Client: The target is an HPt domain-containing protein from Streptomyces: MTAARQVHPDLAIMRETAAIVLDPAALAASRDEIAALIEDLTGHLHELVPAVEELTGSRPSTADQVCALAGLAEARRKLGQQPEEGREAAHARRLARVLVALSAHWETLSRPPVSP

The starting binder is a nanobody, numbered sequentially along its chain: QVQLVESGGGLVQPRGSLRLSCAASGFTGIIITMSWYRQAPGKEREMVSTIFLYSGSTNYSDSVKGRFTISRDNAKNTVYLHMNSLKPEDTAVYYCNAFYRGKRPWGQGTQVTVSS

The predicted pose of the binder on its target:
């Protein structure tokens, strides 16, 4: 039986992947290690984008939903970019920043609203 | 398919020393970090030490700093935990894990018992 369920991304592993890339220690990573991190970040974004889209709905009306649209647009743009040779580490860091931002949007949108 | 196998656990007297090993096999991609965790009876699993394989950078929990050392042998895909000045409070099952392809596979654990 397939139950209708809200998509529930694993933010903990997504944030950990971003943190690894954004840590200054990652400057020592080889080209192959950066490529592996890009694959991980890309996979995380492919999971997280639909999850955030579900929470914004077809007619976004709240300020938080509207702000998340900007994050979604940025994520789609970065996912569609191909880094120039030799700039893969910078691309990884940009993907990581987008992932952090989109994780925050998902978290904000998934919380119950605060009553006045 | 991927395997992490801990070894080197055993019974040791207080102030004694022990070396744990974690051998990684079946990995077709790059491992970013390897870590040791431990779980004592009735307690939550806690981080002990982590090493970043690309930089050699290490982290330790406060409870083991100065007594434990994590090291790597990349030719053997193996990390070690050198445990000195052991205390009864170090008694636990020690687990290895890796950060690999956006996931954290775990080993089966090895028992360390420090007699009181």
């Amino acid at each position: 039986m397939t139950a209708a369920r809200q998509v529930h991304p694993d933010l903990a592993i997504m944030r950990e992947t971003a943190a690894i890339v954004l840590d200054p220690a990652a400057l020592a990573a080889s080209r192959d290690e950066i490529a592996a991190l890009i694959e991980d970040l890309t996979g995380h974004l492919h999971e997280l984008v639909p999850a955030v889209e579900e929470l914004t709905g077809s007619r976004p009306s709240t300020a938080d939903q509207v702000c998340a649209l900007a994050g979604l647009a940025e994520a789609r743009r970065k996912l569609g970019q191909q880094p120039e040779e030799g700039r893969e580490a910078a691309h990884a860091r940009r993907l990581a920043r987008v992932l952090v931002a989109l994780s925050a949007h998902w978290e904000t949108l998934s919380r119950p609203p605060v009553s006045p | 398919q991927v395997q992490l196998v801990e070894s080197g656990g055993g019974l040791v007297q207080p102030r004694g020393s022990l070396r744990l090993s974690c051998a990684a096999s079946g990995f077709t991609g790059i491992i970013i970090t390897m870590s040791w965790y431990r779980q004592a009876p009735g307690k939550e699993r806690e981080m002990v030490s982590t090493i970043f394989l690309y930089s050699g950078s290490t982290n330790y929990s406060d409870s083991v700093k100065g007594r434990f050392t994590i090291s790597r042998d990349n030719a053997k895909n193996t990390v070690y935990l050198h445990m000195n000045s052991l205390k009864p409070e170090d008694t636990a099952v020690y687990y290895c894990n890796a950060f690999y392809r956006g996931k954290r596979p775990w080993g089966q654990g090895t028992q360390v018992t420090v007699s009181s």

Where do they meet?

Consultant: On a largely helical surface. Target Ile13, Ile20, Leu37 and several alanines offer nonpolar patches among the acidic Glu16, Asp23, Asp32, Glu33 and Asp40. The binder's CDR1 lies near Glu33 and Leu37, CDR2 spans Ile20 to Glu33, and CDR3 reaches Ile13 to Ile20 and Asp40. All structures and outcomes here are model predictions, not experimental findings.

Client: Take the starting binder as the baseline. What about G102D, in CDR3? The glycine's backbone hydrogen-bonds to target Asp40.

Consultant: Predicted affinity rises, and this mutant becomes the baseline. The aspartate only grazes target Ile13, so its own contacts don't explain the gain. A slight resettling may help: binder Thr33 now meets target Ile20, binder Leu53 bonds through its backbone to Glu33, and binder Phe99 trades Ile13 for Leu37.

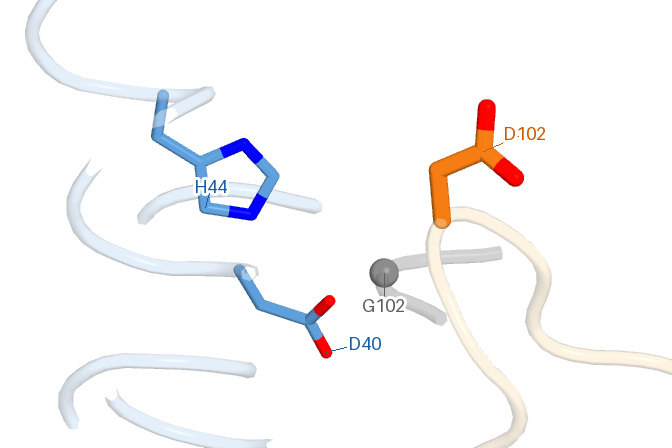
G102D near target Asp40 and His44, with the old residue gray, the new one orange and target residues blue. Each close-up shows one of several predicted models, with close polar atoms joined by dashes; the text goes by what most predictions agree on, which may be fewer bonds.

Client: And F52K, in CDR2? The phenylalanine rests against target Ile20, Ala25, Ala26, Ala29 and Glu33.

Consultant: It is predicted to weaken binding, so Phe52 stays. No reliable pose emerges. Although the target is acidic, this patch is mostly nonpolar, and a charged amine probably substitutes poorly for the ring.

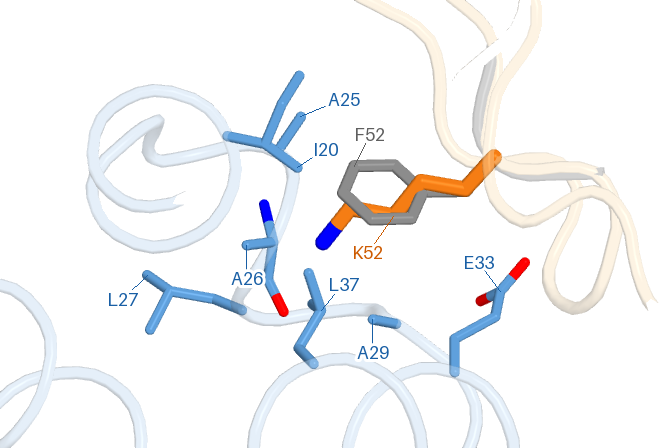
F52K laid onto the earlier pose, near target Ile20, Ala25, Ala26, Ala29 and Glu33.

Client: Suppose Y54K and F99Y come together. Binder Tyr54 lies against target Glu33 and bonds to it through the backbone; binder Phe99 touches Thr17, Ile20 and Leu37.

Consultant: Predicted binding is improved, and both enter the baseline. Lys54 keeps the backbone bond and adds a salt bridge to target Asp32. Tyr99 keeps the ring's packing while hydrogen-bonding to target Thr17 and Asp40. Each plausibly supplies a polar partner, but the credit can't be divided.

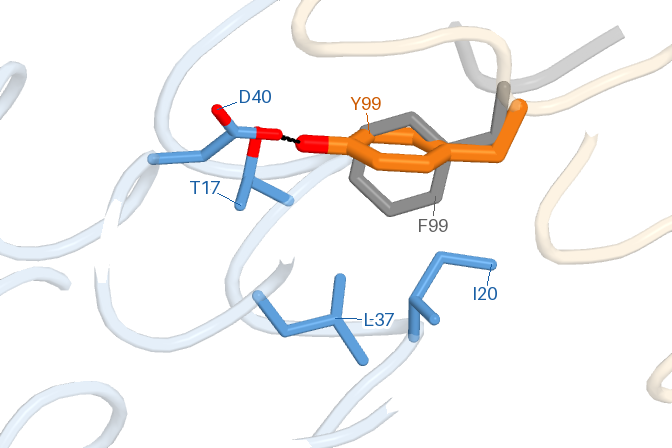
F99Y beside target Thr17, Ile20, Leu37 and Asp40.

Client: How about I32L with D102G? Binder Ile32 touches target Glu33 and Leu37. Binder Asp102 now sits against Asp40 and His44, with a backbone bond to Asp40.

Consultant: Predicted binding is essentially unchanged, and neither is kept. Leucine covers the same residues as isoleucine, while glycine only brushes target Ile13 and Asp40. The aspartate seems dispensable in this setting.

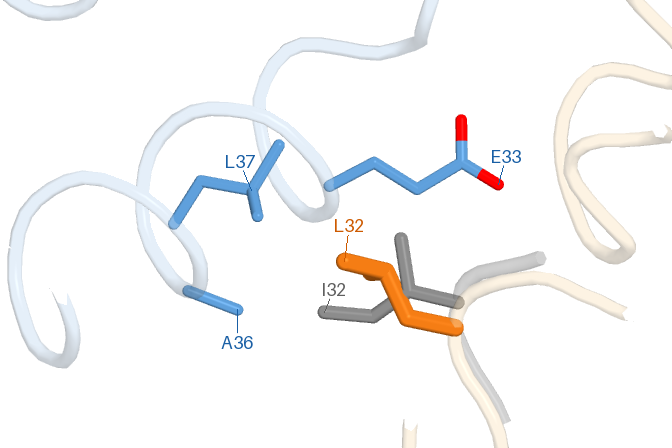
I32L beside target Glu33, Ala36 and Leu37.

Client: What of N59S with D102Y? Binder Asn59 hydrogen-bonds to target Asp23 and touches Pro24 and Ala25, and Asp102 still lies by Asp40 and His44.

Consultant: The pair is predicted to strengthen binding and joins the baseline. Ser59 retains the Asp23 bond and the Ala25 contact. Tyr102 leans on target Asp40 and His44, without the backbone bond. Removing a negative charge beside Asp40 could help, though either edit may be responsible.

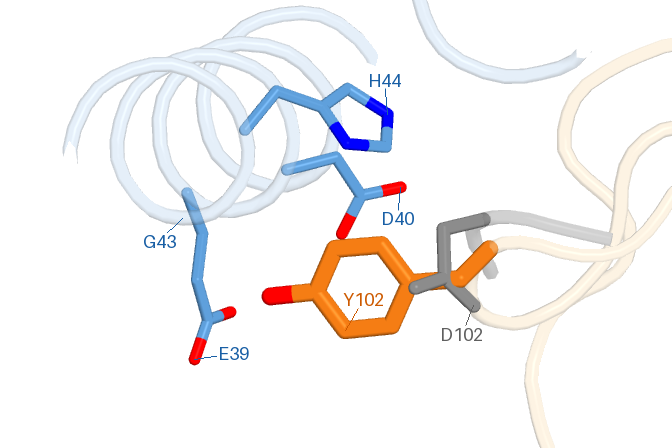
D102Y near target Glu39, Asp40, Gly43 and His44.

Client: Then Y102G alone, removing that ring from target Asp40 and His44?

Consultant: Predicted affinity holds about level, and the baseline keeps Tyr102. Glycine recovers the backbone bond to Asp40, perhaps offsetting the lost packing. The ring itself appears unnecessary.

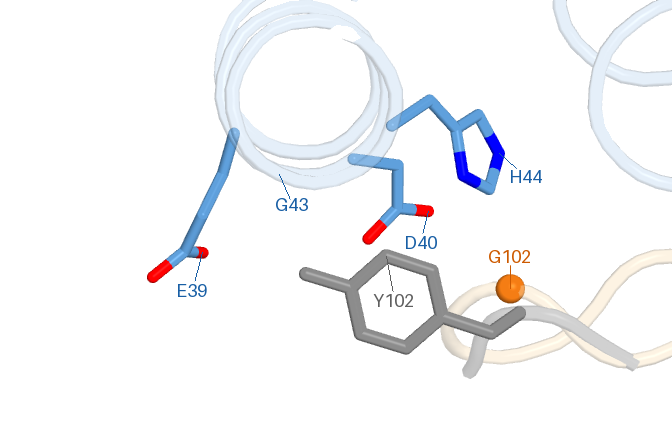
Y102G near target Glu39, Asp40, Gly43 and His44.

Client: Consider F52Y with R104Y. Binder Phe52 covers the patch around target Ile20 and Ala26. Binder Arg104 touches Ile13 and Ile20 and forms a salt bridge with Glu16.

Consultant: Predicted affinity falls, so both are dropped. The binder adopts another pose, with Tyr52 against target Ala12, Ile13 and Glu16, and Tyr104 hardly reaching Ile13. The original patch may not accommodate a hydroxyl, but the two edits aren't separated.

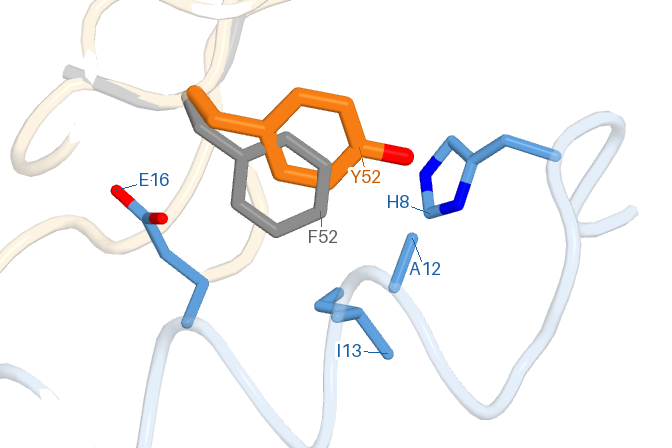
F52Y with the old binder laid onto the new pose, near target His8, Ala12, Ile13 and Glu16.

Client: What does F52K do on the present baseline, where the ring still contacts target Ile20, Glu33 and the alanines?

Consultant: Predicted binding is sharply reduced, again without a trustworthy pose, and Phe52 remains. The polar contacts acquired since apparently can't compensate for losing this nonpolar packing.

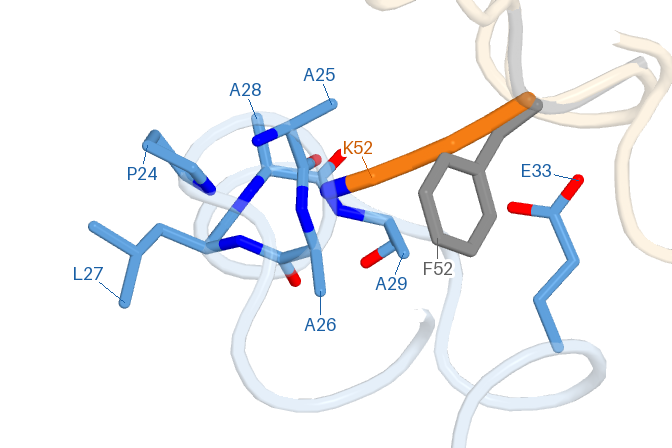
F52K laid onto the earlier pose, near target Ala25, Ala26, Ala29 and Glu33.

Client: And I32N with S57P? Binder Ile32 touches target Glu33, Ala36 and Leu37. Binder Ser57 lies on Ala25 and Ala28, hydrogen-bonding to the Ala25 backbone.

Consultant: There is little change in predicted binding, and the baseline stands. Asn32 bonds to the target Glu33 backbone and still touches Leu37. Pro57 gives up the serine's bond but reaches Ala29 too. Binder Ser55 gains a bond to target Ser30 while binder Leu53 loses its bond to Glu33, so gains and losses may cancel.

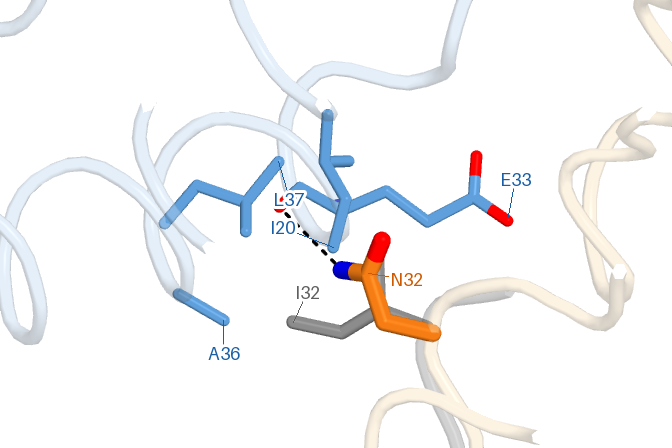
I32N near target Ile20, Glu33, Ala36 and Leu37.

Client: What about R104N? That arginine has the salt bridge to target Glu16 and contacts with Ile13 and Ile20.

Consultant: Predicted affinity rises, making this the baseline. Asn104 simply rests against Glu16, and binder Tyr99 now reaches target Ile13. The shorter side chain may let the ring settle better. An exposed salt bridge can also be worth little, since water already stabilizes both charges.

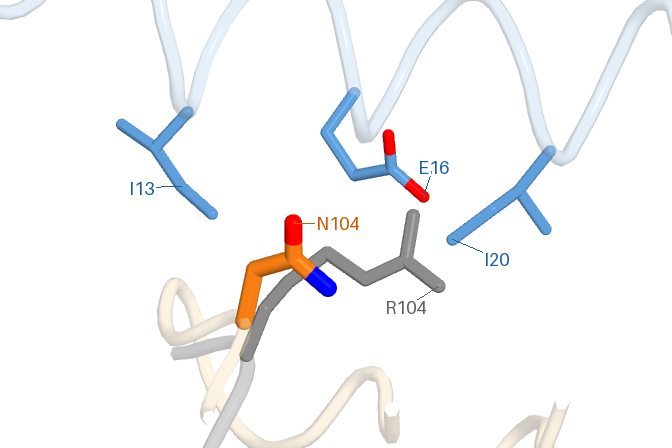
R104N beside target Ile13, Glu16 and Ile20.

Client: How do T50N and Y99L fare together? Binder Thr50 scarcely touches target Asp23. Tyr99 packs against Ile13, Thr17, Ile20, Leu37 and Asp40, hydrogen-bonding to Thr17 and Asp40.

Consultant: Predicted binding stays about the same, and neither is adopted. Leu99 keeps only the packing on target Thr17 and Ile20. However, Asn50 now meets Ile20, and binder Asn104 bonds to the target Ile13 backbone. Such additions may make up for the tyrosine's lost bonds.

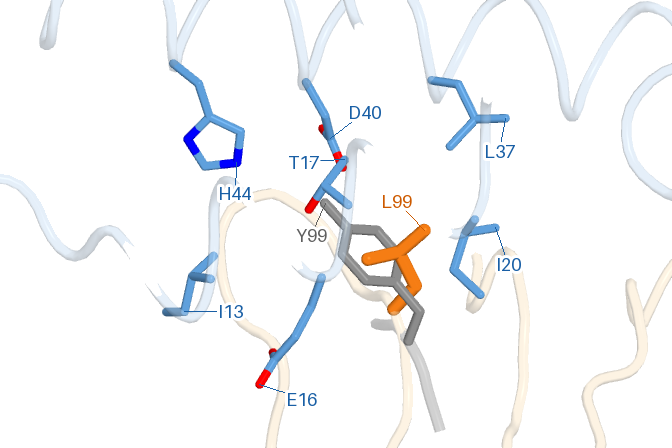
Y99L near target Ile13, Thr17, Ile20, Leu37 and Asp40.

Client: Now K54F. The lysine has its salt bridge to target Asp32 and its backbone bond to Glu33.

Consultant: This is predicted to weaken binding, so Lys54 stays. The pose changes, placing Phe54 against target Glu16, Ala19, Ile20 and Asp23, with a backbone bond to Glu16. Losing the charge pair may favor that shift toward a more nonpolar neighborhood.

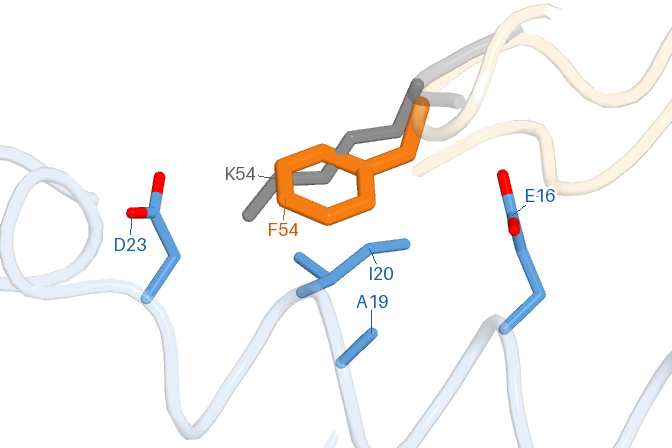
K54F with the old binder laid onto the new pose, near target Glu16, Ala19, Ile20 and Asp23.

Client: And T58Y, where the threonine only skims target Ala25?

Consultant: Predicted affinity hardly moves, and the edit isn't kept. Tyrosine skims Ala25 just as lightly, probably because this side chain points away from the interface.

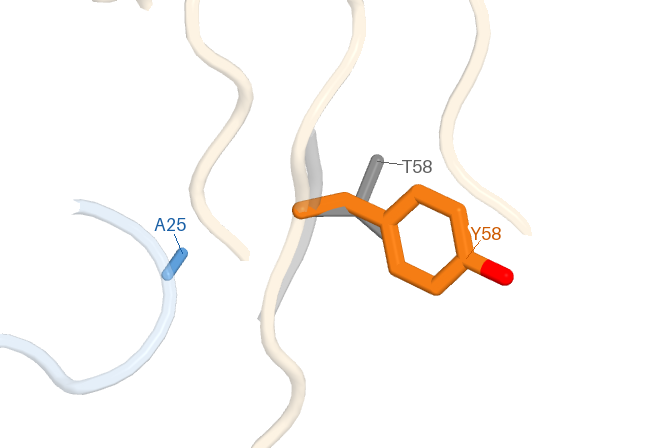
T58Y near target Ala25.

Client: What about K54N with Y102F? Binder Lys54 engages target Asp32 and Glu33, and Tyr102 lies on Asp40 and His44.

Consultant: Predicted binding is roughly unchanged, and the baseline is retained. Yet the pose differs: Asn54 touches target Ile20 and bonds through its backbone to Glu16, while Phe102 contacts Asp40, Gly43 and His44. Both lysine replacements accompany a shift, suggesting that Lys54 helps set the orientation, though another arrangement can fare comparably.

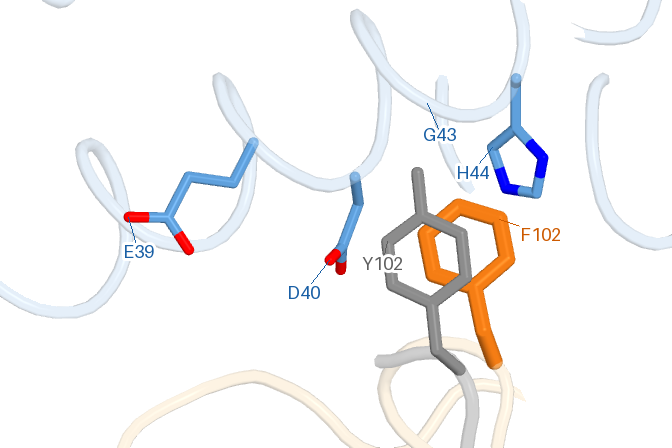
Y102F with the old binder laid onto the new pose, near target Glu39, Asp40, Gly43 and His44.

Client: How about S57N? The serine touches target Ala25 and Ala28 and bonds to the Ala25 backbone.

Consultant: Predicted affinity falls, and Ser57 is kept. Asparagine preserves those contacts and even adds a bond to the Ala28 backbone, so the contacts don't explain the loss. With proline tolerated in the earlier pair, this spot may prefer a compact residue.

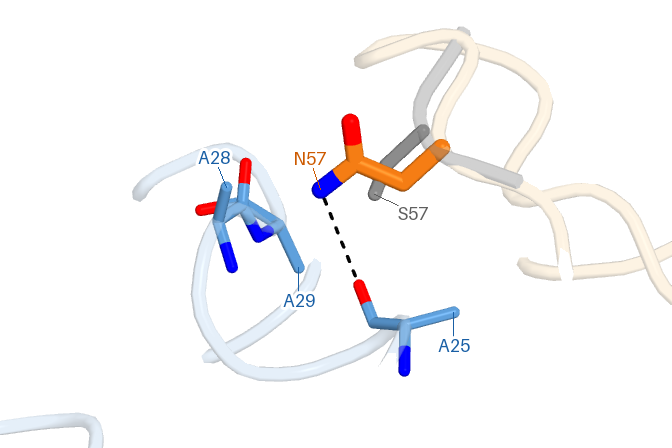
S57N beside target Ala25, Ala28 and Ala29.

Client: Take L53G with Y99F. Binder Leu53 makes a backbone bond to target Glu33, and Tyr99 bridges Thr17 and Asp40 amid its nonpolar contacts.

Consultant: Predicted binding is greatly reduced, and both are discarded. Gly53 hardly contacts Glu33, and Phe99 retains only packing on target Ile13, Thr17 and Ile20. Binder Lys54 and Ser55 also lose packing on target Asp32 and Ser30, respectively. Glycine may loosen CDR2. Since the Leu99 mutant managed without a hydroxyl, its loss can't be assumed to be the cause.

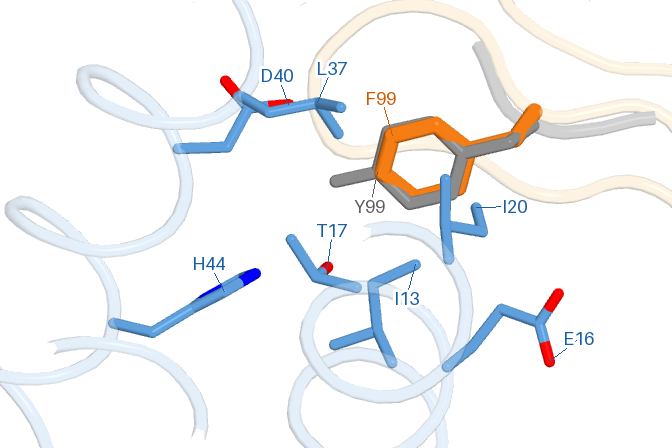
Y99F near target Ile13, Thr17, Ile20, Leu37 and Asp40.

Client: What happens with S55Y? The serine sits against target Ala29 and Ser30, bonding to Glu33 through both backbone and side chain.

Consultant: Predicted affinity falls steeply, so the serine stays. No dependable pose is found. A large ring probably can't fit where CDR2 approaches the target so closely.

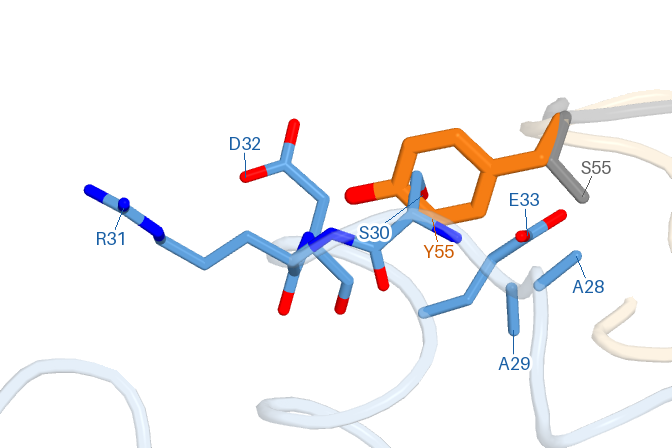
S55Y laid onto the earlier pose, near target Ala29, Ser30, Asp32 and Glu33.

Client: And F52S, replacing the ring on target Ile20, Ala25, Ala26, Ala29 and Glu33?

Consultant: It is predicted to weaken binding severely and is not kept. There is no convincing pose. Serine brings no charge, so the likely problem it shares with lysine is the missing broad, nonpolar surface.

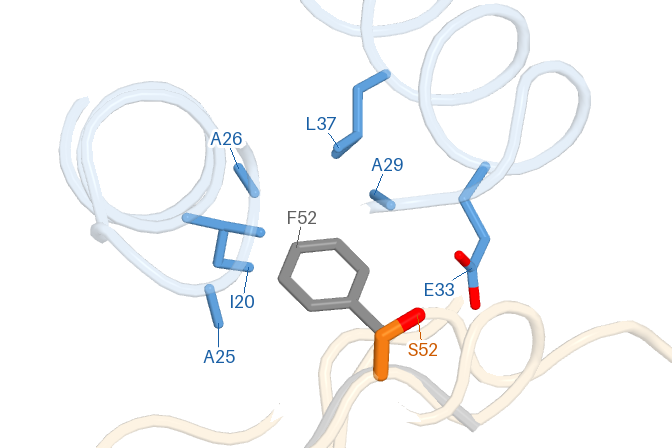
F52S laid onto the earlier pose, near target Ile20, Ala25, Ala26, Ala29 and Glu33.

Client: What about S55A, at the serine that touches target Ala29 and Ser30 and bonds to Glu33?

Consultant: Predicted binding is about the same, leaving the baseline in place. Alanine keeps the packing and the backbone bond, losing only the side-chain bond. Set beside the tyrosine result, this suggests that small size matters more than the hydroxyl.

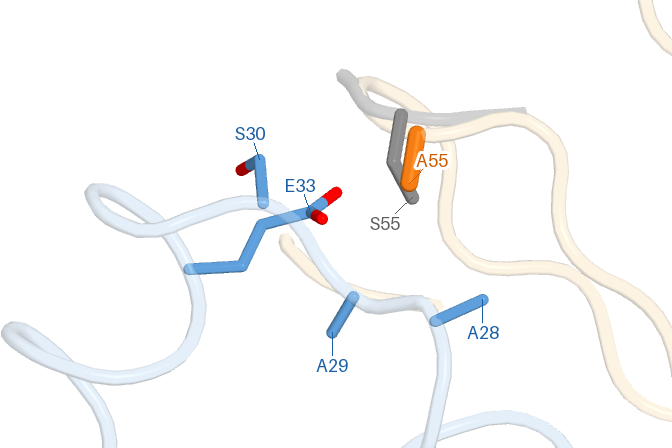
S55A beside target Ala28, Ala29, Ser30 and Glu33.

Client: Which design comes out best overall?

Consultant: The baseline reached with R104N: QVQLVESGGGLVQPRGSLRLSCAASGFTGIIITMSWYRQAPGKEREMVSTIFLKSGSTSYSDSVKGRFTISRDNAKNTVYLHMNSLKPEDTAVYYCNAYYRYKNPWGQGTQVTVSS

Relative to the start, it carries Y54K, N59S, F99Y, G102Y and R104N. Its predicted binding is much stronger, and its interface is modelled with confidence.

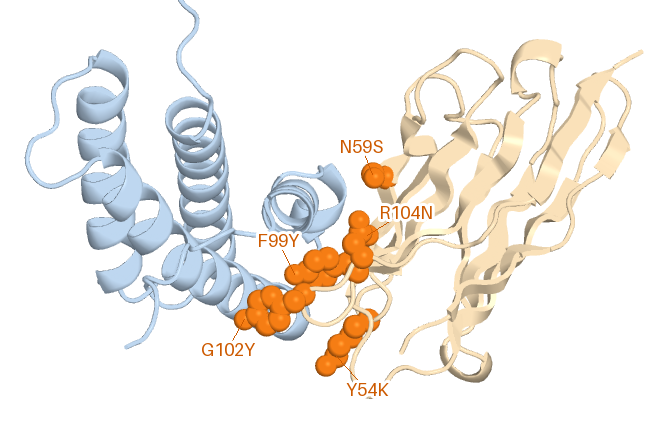
The final complex, with the target pale blue, the binder pale orange and side chains that differ from the start as orange spheres.

Client: So what does this target want from a binder?

Consultant: The predictions favor a closely fitted CDR2. That means phenylalanine at binder position 52, over target Ile20 and the alanines, and backbone bonds from positions 53 to 55 to target Glu33, with Leu53 best left in place. They favor lysine at 54 facing target Asp32, a small residue at 55 and a compact one at 57. Binder Ser59 supplies a bond to target Asp23.

In CDR3, they favor tyrosine at 99, joining nonpolar packing to bonds with target Thr17 and Asp40, though leucine is tolerated alongside T50N. Asparagine is preferred to arginine at 104, while binder positions 32, 58 and 102 look more forgiving.

They argue against lysine or serine at 52, phenylalanine at 54, bulk at 55, asparagine at 57, and the pairs F52Y with R104Y and L53G with Y99F. Even on this acidic surface, positive charge is favored only where it fits.